Biochemist: The target is a transcriptional regulator from Levilactobacillus: MITWRGGGNLRIGTFRYIEDILHDYPSTDRYIREREQQIAVPYWPADEVTTERSQGGGKHPQTRVAITIATDRYLRLLRENQAVIAETLAESDEDTQAIITALYFKRNSILTITGVAYQLHIGRSAASRKRTRFFNTVAKRLGFRC

The starting minibinder is: DDDDDDKKESKRSIRKIRRTLRDALRDLKAAIKAAKKGGKPDKKVATPLRAMIKHARRMIRRLAADDDDD

Structure prediction before any mutation:
């Protein structure tokens, strides 16, 4: 067996990538807002010292534009990840939501899929299939939003 | 076959994610490089850019494990 379902599933790197997104999910909104605030605050006050000699001198206006564009692009990617997770959770059944929450959203969790299945009184194979379906849906949706 | 089509869609989706991440990392690196050319970079700008670059590199490394290599 190559994966949980006998080889039709995600490659290990994609699986780990989605796990990282899930681990970050509870704090992703705060992270994005903090970065937006850091970049939105003017680092060069619009005082008289620089106004006349800002002859399109390139350093401040063009550098600030490049920083803003690069930051917006990256933070938009994180927002799309967040939206995909939220959408996919909202469409998932209660067992799937509980599995994802217990494995990835609790800060101190050391639970395995087997431990979560035990807590939910479902079979380990059923819990594993629910997680796999969730990950496959996320993987598809992440690509569409890019 | 339906299973084969799903695998192809997932692979295309992951390729798009990888490309998008690499493009974002390139832009972030260019931004910090441009900030350095403007003189001493402001810590308020350099710190968040470096943090974002570090995070993007981690995400790219995860996906690199899916290259044709093991």
């Amino acid at each position: 067996m190559i994966t949980w379902r006998g080889g039709g599933n995600l490659r290990i790197g994609t699986f780990r990538y989605i796990e990282d997104i899930l681990h970050d999910y509870p704090s992703t909104d705060r992270y994005i807002r903090e970065r937006e605030q850091q970049i939105a605050v003017p680092y060069w006050p619009a005082d008289e010292v620089t106004t006349e000699r800002s002859q399109g001198g390139g350093k401040h206006p063009q550098t600030r534009v490049a920083i803003t564009i690069a930051t917006d692009r990256y933070l938009r990617l994180l927002r799309e990840n967040q939206a995909v997770i939220a959408e996919t959770l909202a469409e998932s059944d209660e067992d799937t939501q509980a599995i994802i929450t217990a494995l990835y959203f609790k800060r101190n969790s050391i639970l395995t899929i087997t431990g979560v299945a035990y807590q939910l009184h479902i079979g380990r194979s059923a819990a594993s299939r629910k997680r796999t379906r969730f990950f496959n849906t996320v993987a598809k949706r992440l690509g569409f939003r890019c | 076959d339906d299973d084969d089509d799903d695998k192809k869609e997932s692979k295309r989706s992951i390729r798009k994610i990888r490309r998008t991440l690499r493009d974002a990392l390139r832009d972030l690196k260019a931004a910090i490089k441009a900030a350095k050319k403007g003189g001493k970079p402001d810590k308020k700008v350099a710190t968040p850019l470096r943090a974002m670059i570090k995070h993007a590199r981690r995400m790219i490394r995860r996906l690199a494990a899916d290259d044709d290599d093991d």

All structures and binding effects here are computed, not measured.

The first round substitutes S13I, I14V and D66S in the binder. On the target, S13 hydrogen-bonds to the backbone around K140, I14 touches T14, and D66 hydrogen-bonds to R11, G13 and T14. Is the predicted effect on affinity positive, negative or null?

Structural biologist: Null, so the start remains our working design until something improves on it. I13 rests against target A139, K140 and G143, perhaps offsetting the contacts that V14 and S66 give up.

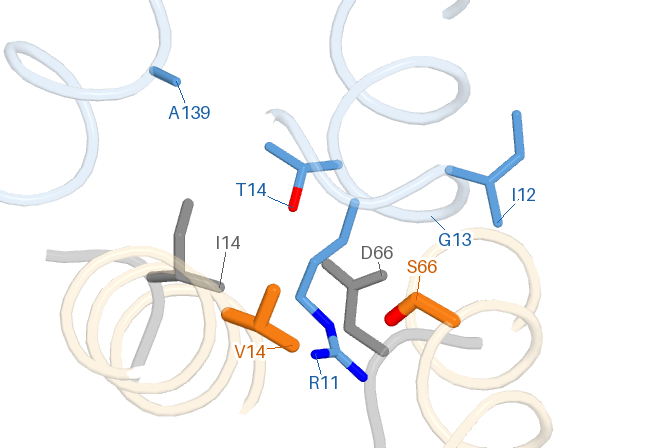
D66S and I14V near target R11 to T14, with old side chains gray, new ones orange and target residues blue. Each close-up shows one of several predicted models, with close polar atoms joined by dashes; a bond that most other predictions lack is treated as absent in the text.

Biochemist: I14Y, I17M and K44E replace residues touching target T14, Y17 and Y43, respectively. Upgrade or downgrade?

Structural biologist: A predicted downgrade. M17 keeps target Y17 but loses G143, while Y14 and E44 only graze the surface. Looser packing may be responsible.

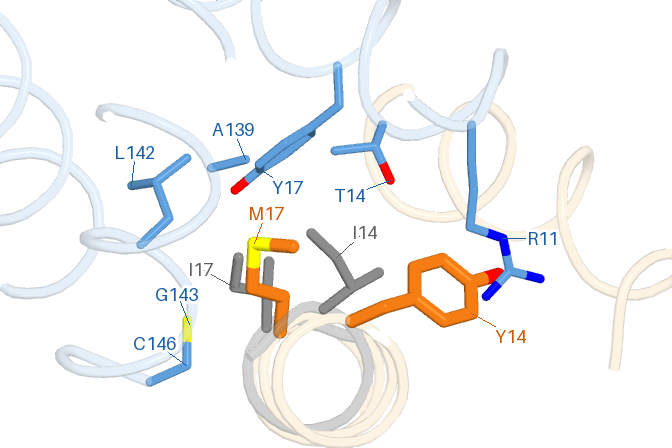
I17M and I14Y near target T14, Y17 and L142.

Biochemist: Imagine V45I, R62L and D66S. V45 touches target I67, R62 pairs with D20, and D66 bonds to T14. How would affinity compare?

Structural biologist: Lower, as modelled. I45 moves to target W44, L62 cannot form the salt bridge, and S66 keeps its T14 bond. No single cause stands out.

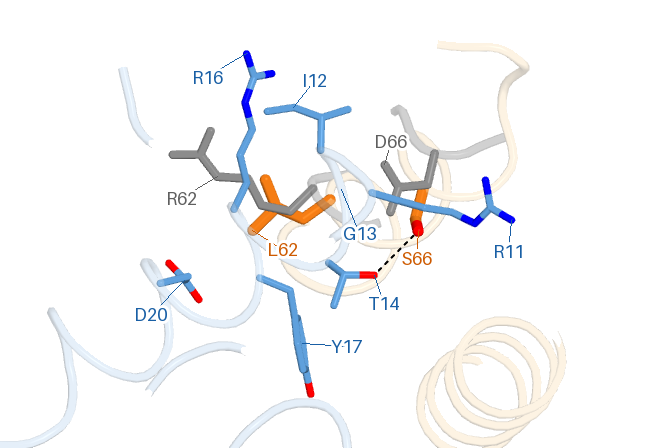
D66S and R62L near target T14, R16 and D20.

Biochemist: Do S13I, L28N and K44F push affinity up or down? The old residues meet the target's K140 backbone, A70 and Y74, and Y43, respectively.

Structural biologist: Sharply down in the prediction, with no reliable placement of the binder. Polar asparagine probably suits leucine's hydrophobic site poorly.

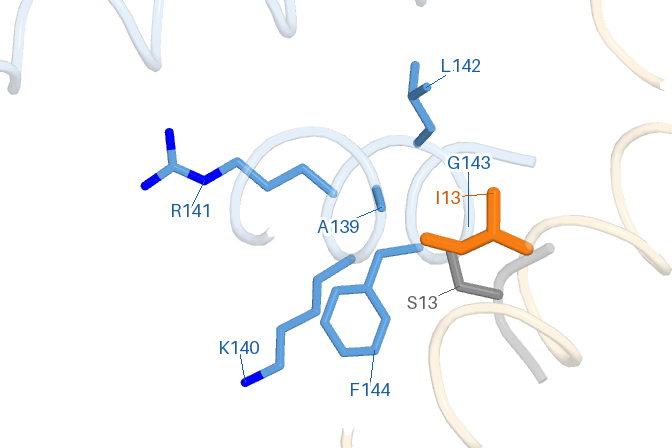
S13I, overlaid on the earlier pose, near target A139 to F144.

Biochemist: With A24L, G38E and A65E, is affinity gained or lost? A24 grazes target R73 and Y74, A65 grazes G13, and G38 has no steady partner.

Structural biologist: A gain is predicted, and this becomes the working design. L24 packs against target R73 and Y74, E38 hydrogen-bonds to T63, and E65 forms a salt bridge with R16. Longer side chains seem to span gaps, though they share the credit.

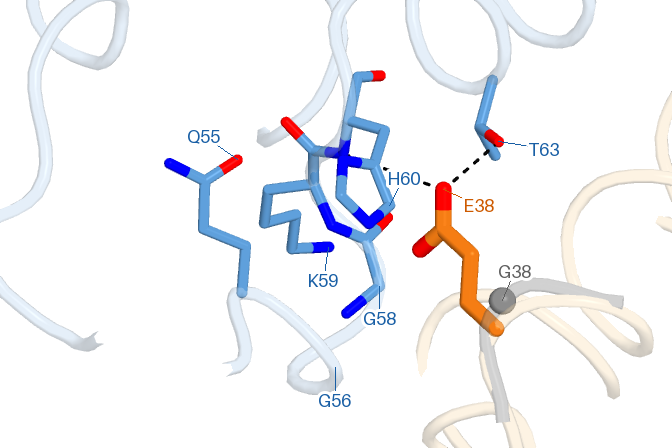
G38E near target H60 and T63.

Biochemist: Tell me whether D6N, L24Y and H55W gain or lose affinity. D6 pairs with target K140, L24 touches R73 and Y74, and H55 hydrogen-bonds to Y74.

Structural biologist: They lose predicted affinity. Both new rings reach target L77, but the salt bridge and hydrogen bond vanish, which may outweigh the extra packing.

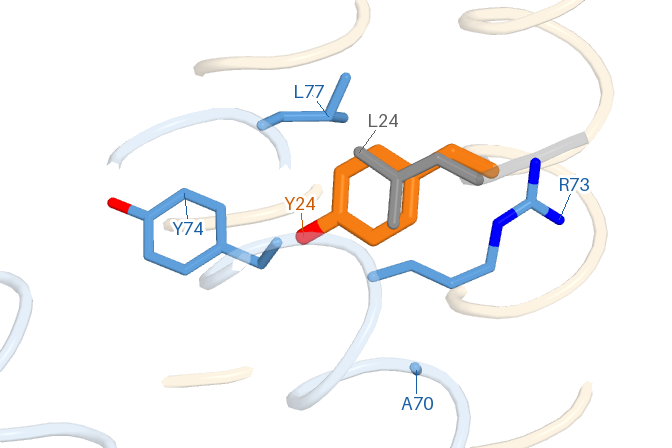
L24Y near target R73, Y74 and L77.

Biochemist: L24W, E38Y and L63T alter contacts with target Y74, T63 and Y17, respectively. Is the effect positive, negative or null?

Structural biologist: Strongly negative, as computed. T63 of the binder keeps target Y17, but Y38 touches only target H60. W24 bonds to the target's A70 backbone and the binder shifts, possibly to accommodate that bulk.

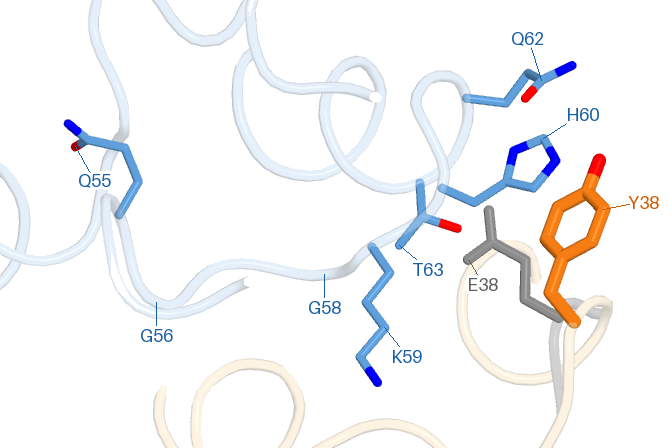
E38Y near target H60 and T63.

Biochemist: Are L24V, L63I and D66E an upgrade or a downgrade? The leucines touch target Y74 and Y17, and D66 bonds around G13.

Structural biologist: A predicted downgrade. V24 and I63 keep their partners, while E66 only brushes target I12. Beta-branched residues may suit these helices less well.

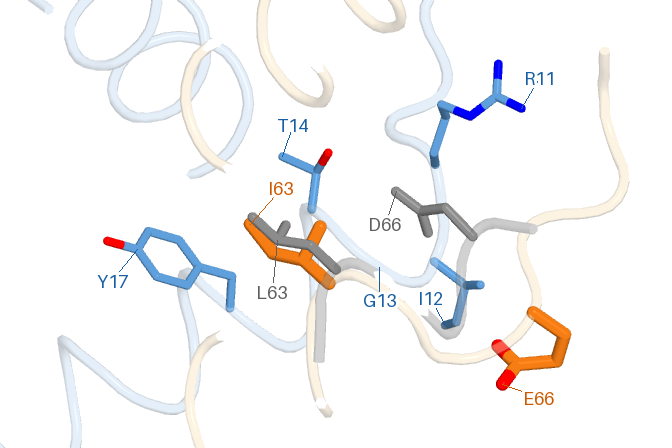
D66E and L63I near target I12, G13 and Y17.

Biochemist: Picture E9D, A35R and D66Y. E9 touches target K140, A35 grazes T63, and D66 bonds to T14. How would affinity compare?

Structural biologist: It is expected to be much lower. D9 and Y66 make little or no contact. R35 lies against target T63, perhaps crowding binder E38, which loses target H60.

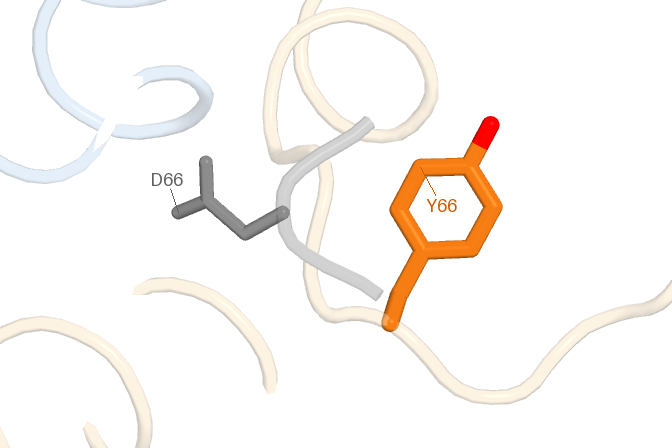
D66Y, with the old binder overlaid on the new pose and no target residue close enough to draw.

Biochemist: What about S13E, R62E and D66T, up or down? S13 bonds to the target's K140 backbone, R62 pairs with D20, and D66 bonds to T14.

Structural biologist: Neither direction, the prediction suggests. E13 bonds to the target's F144 backbone, and T66 touches I12. E62 loses the salt bridge but removes a positive charge beside target R16, possibly an even trade.

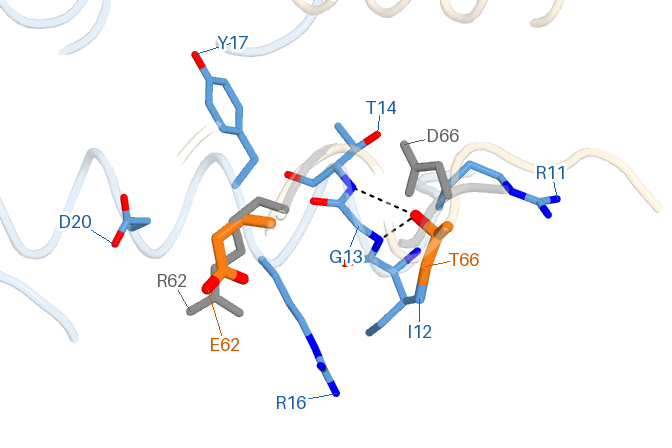
D66T and R62E near target I12, R16 and D20.

Biochemist: Explain whether D6Y, S13W and L24D gain or lose affinity. D6 and S13 engage target K140, and L24 lies against R73 and Y74.

Structural biologist: They lose heavily, as modelled. Y6 gives up its salt bridge, while W13 packs around target K140. The new aspartate pairs with target R73, but charge probably substitutes poorly for leucine's hydrophobic surface.

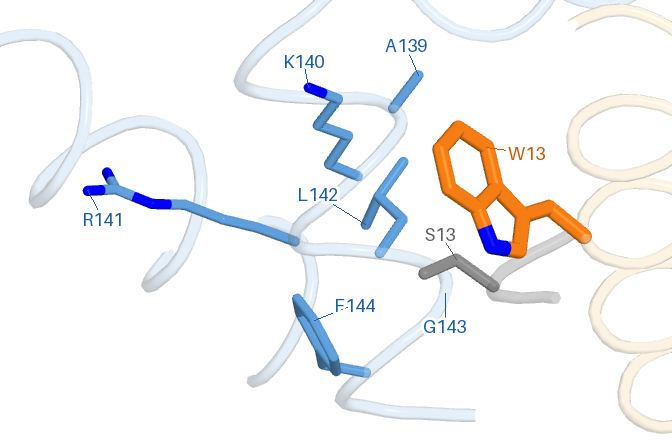
S13W near target A139, K140 and G143.

Biochemist: Do K44E, L49I and D66S gain or lose? K44 and L49 skim target Q38 and I67, and D66 bonds around G13.

Structural biologist: They lose predicted affinity. I49 settles against target I67, E44 has no steady partner, and S66 drops the hydrogen bonds. Other rounds tolerate losing those bonds, so the cause is unclear.

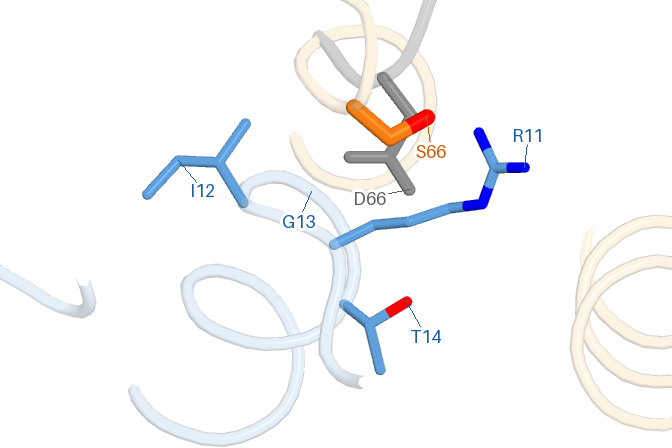
D66S near target R11 to T14.

Biochemist: S13R, L24A and R62K change residues touching target K140, Y74 and D20, respectively. Positive, negative or null?

Structural biologist: Negative, by prediction. K62 keeps the salt bridge and R13 packs without hydrogen bonds. A24 no longer reaches target Y74, a plausible cost.

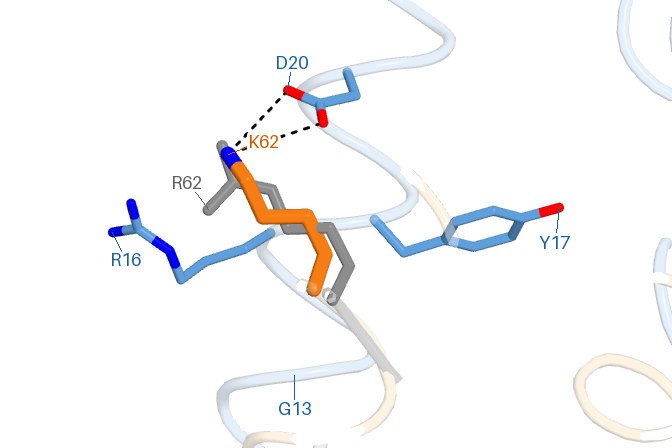
R62K near target R16, Y17 and D20.

Biochemist: Are I14H, A34Y and M52Q an upgrade or a downgrade? I14 touches target T14, A34 touches T63, and M52 spans R35 and Y74.

Structural biologist: A computed downgrade, despite new hydrogen bonds to target T14 and T63. Q52 retains only Y74, suggesting that this site prefers a greasier side chain.

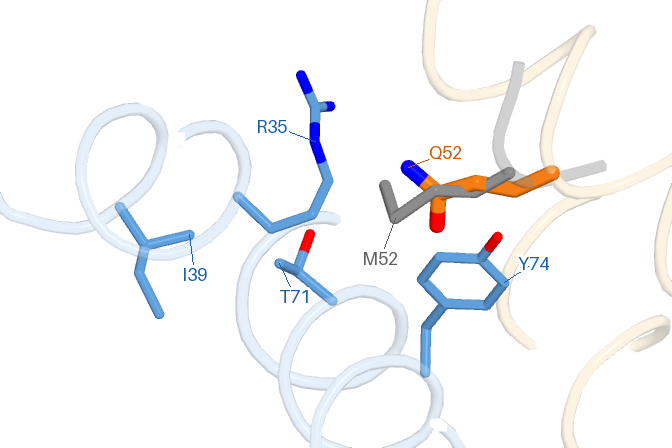
M52Q near target R35, T71 and Y74.

Biochemist: Imagine E9H, L28A and V45K. E9 touches target K140, L28 touches A70, and V45 grazes I67. How would affinity compare?

Structural biologist: Far lower, as modelled. H9 disengages, A28 scarcely reaches target A70, and K45 meets V41 and Y43 as the binder shifts. Losing L28 again looks costly, though it never changes alone.

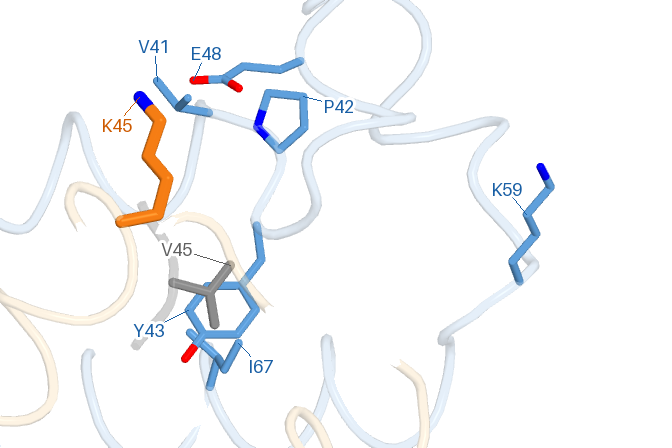
V45K near target V41, Y43 and I67.

Biochemist: Do S10E, S13I and D66S push affinity up or down? S10 grazes target K140, S13 bonds to the backbone there, and D66 bonds to R11, G13 and T14.

Structural biologist: Up, in the prediction, making this the working design. The binder shifts, I13 rests on target G143, and S66 brushes I12. E10 hydrogen-bonds to target T14 and the R11 backbone, plausibly taking over D66's role. S13I and D66S brought no gain alongside I14V, which points toward E10 without isolating it.

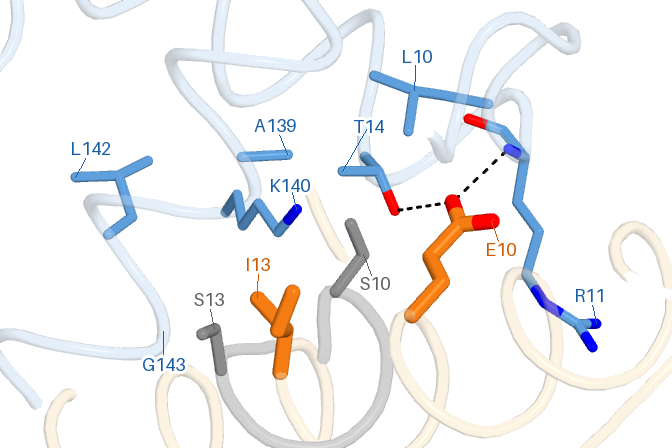
S13I and S10E near target R11, T14 and G143.

Biochemist: Explain whether L21M, L24I and M52R gain or lose. L21 grazes target Y17 and L77, L24 touches R73 and Y74, and M52 spans R35, T71 and Y74.

Structural biologist: A large loss is predicted, although M21 and I24 both pack against target L77. R52 bonds to target T71 but leaves R35, perhaps repelled by its positive charge.

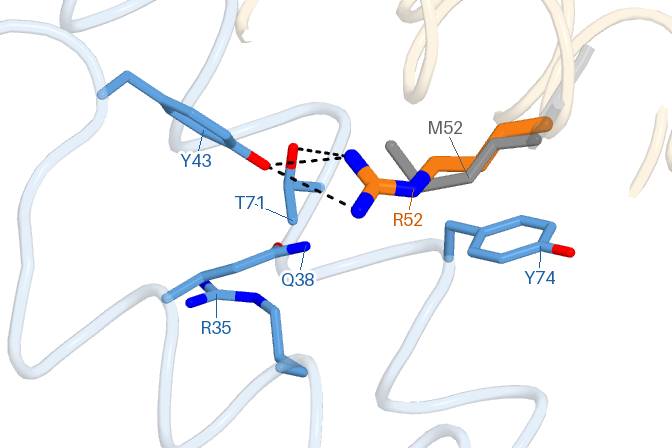
M52R near target R35, T71 and Y74.

Biochemist: Tell me whether L21V, A31T and R62N gain or lose. L21 skims target L77, A31 touches A66 and I67, and R62 spans R16, Y17 and D20.

Structural biologist: They lose predicted affinity. V21 and T31 change few contacts, but N62 keeps only target Y17. Its shorter reach may contribute.

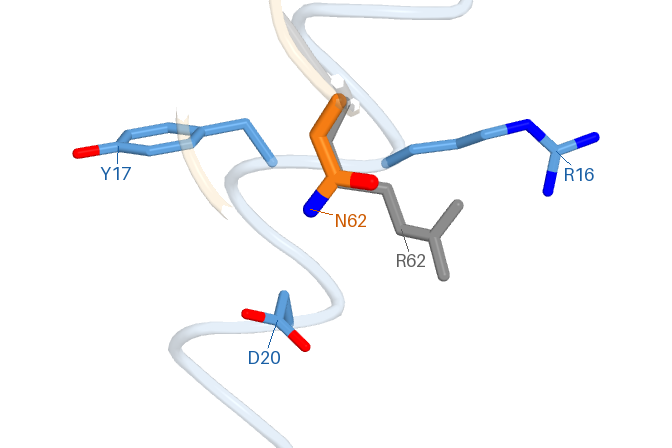
R62N near target R16, Y17 and D20.

Biochemist: Consider K44E, M52W and R58K. K44 touches target Y43, M52 spans R35, T71 and Y74, and R58 pairs with D20 and D24. Positive, negative or null?

Structural biologist: Null, as computed. W52 keeps methionine's partners and adds target I39, perhaps compensating for E44's weaker contact and K58's missing salt bridges.

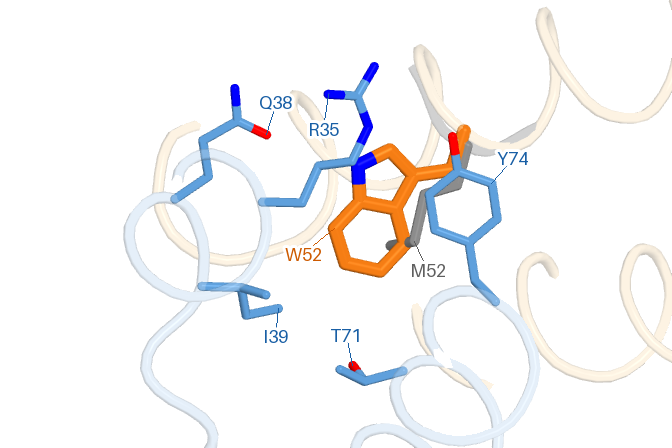
M52W near target R35, I39 and Y74.

Biochemist: Which design is best overall?

Structural biologist: The one carrying S10E, S13I, A24L, G38E, A65E and D66S. It is predicted to bind far better than the start, with a confidently modelled interface: DDDDDDKKEEKRIIRKIRRTLRDLLRDLKAAIKAAKKEGKPDKKVATPLRAMIKHARRMIRRLAESDDDD

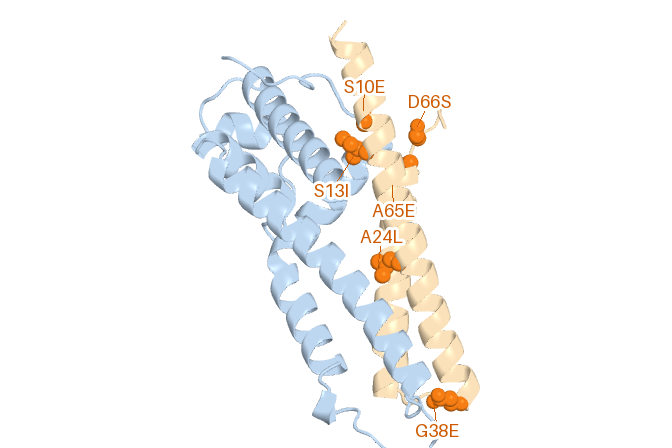
The final complex, with the target pale blue, the binder pale orange and side chains that differ from the start as orange spheres.

Biochemist: What does this target want from a binder?

Structural biologist: The predictions favor a hydrophobic center: leucines at binder positions 24 and 28 against target A70, R73 and Y74, and methionine, or possibly tryptophan, at 52. Binder I17, M59 and L63 cover target Y17.

Around that center, they favor glutamates at 10, 38 and 65, reaching target T14, T63 and R16, respectively. Binder H55 hydrogen-bonds to target Y74, and R58 and R62 pair with target D20. Aspartate at 66 appears dispensable with E10 and I13 present.

They disfavor shrinking, charging, beta-branching or adding a ring at 24, small or polar residues at 28, and glutamine or arginine at 52. Since the substitutions always come in groups, each preference is an inference.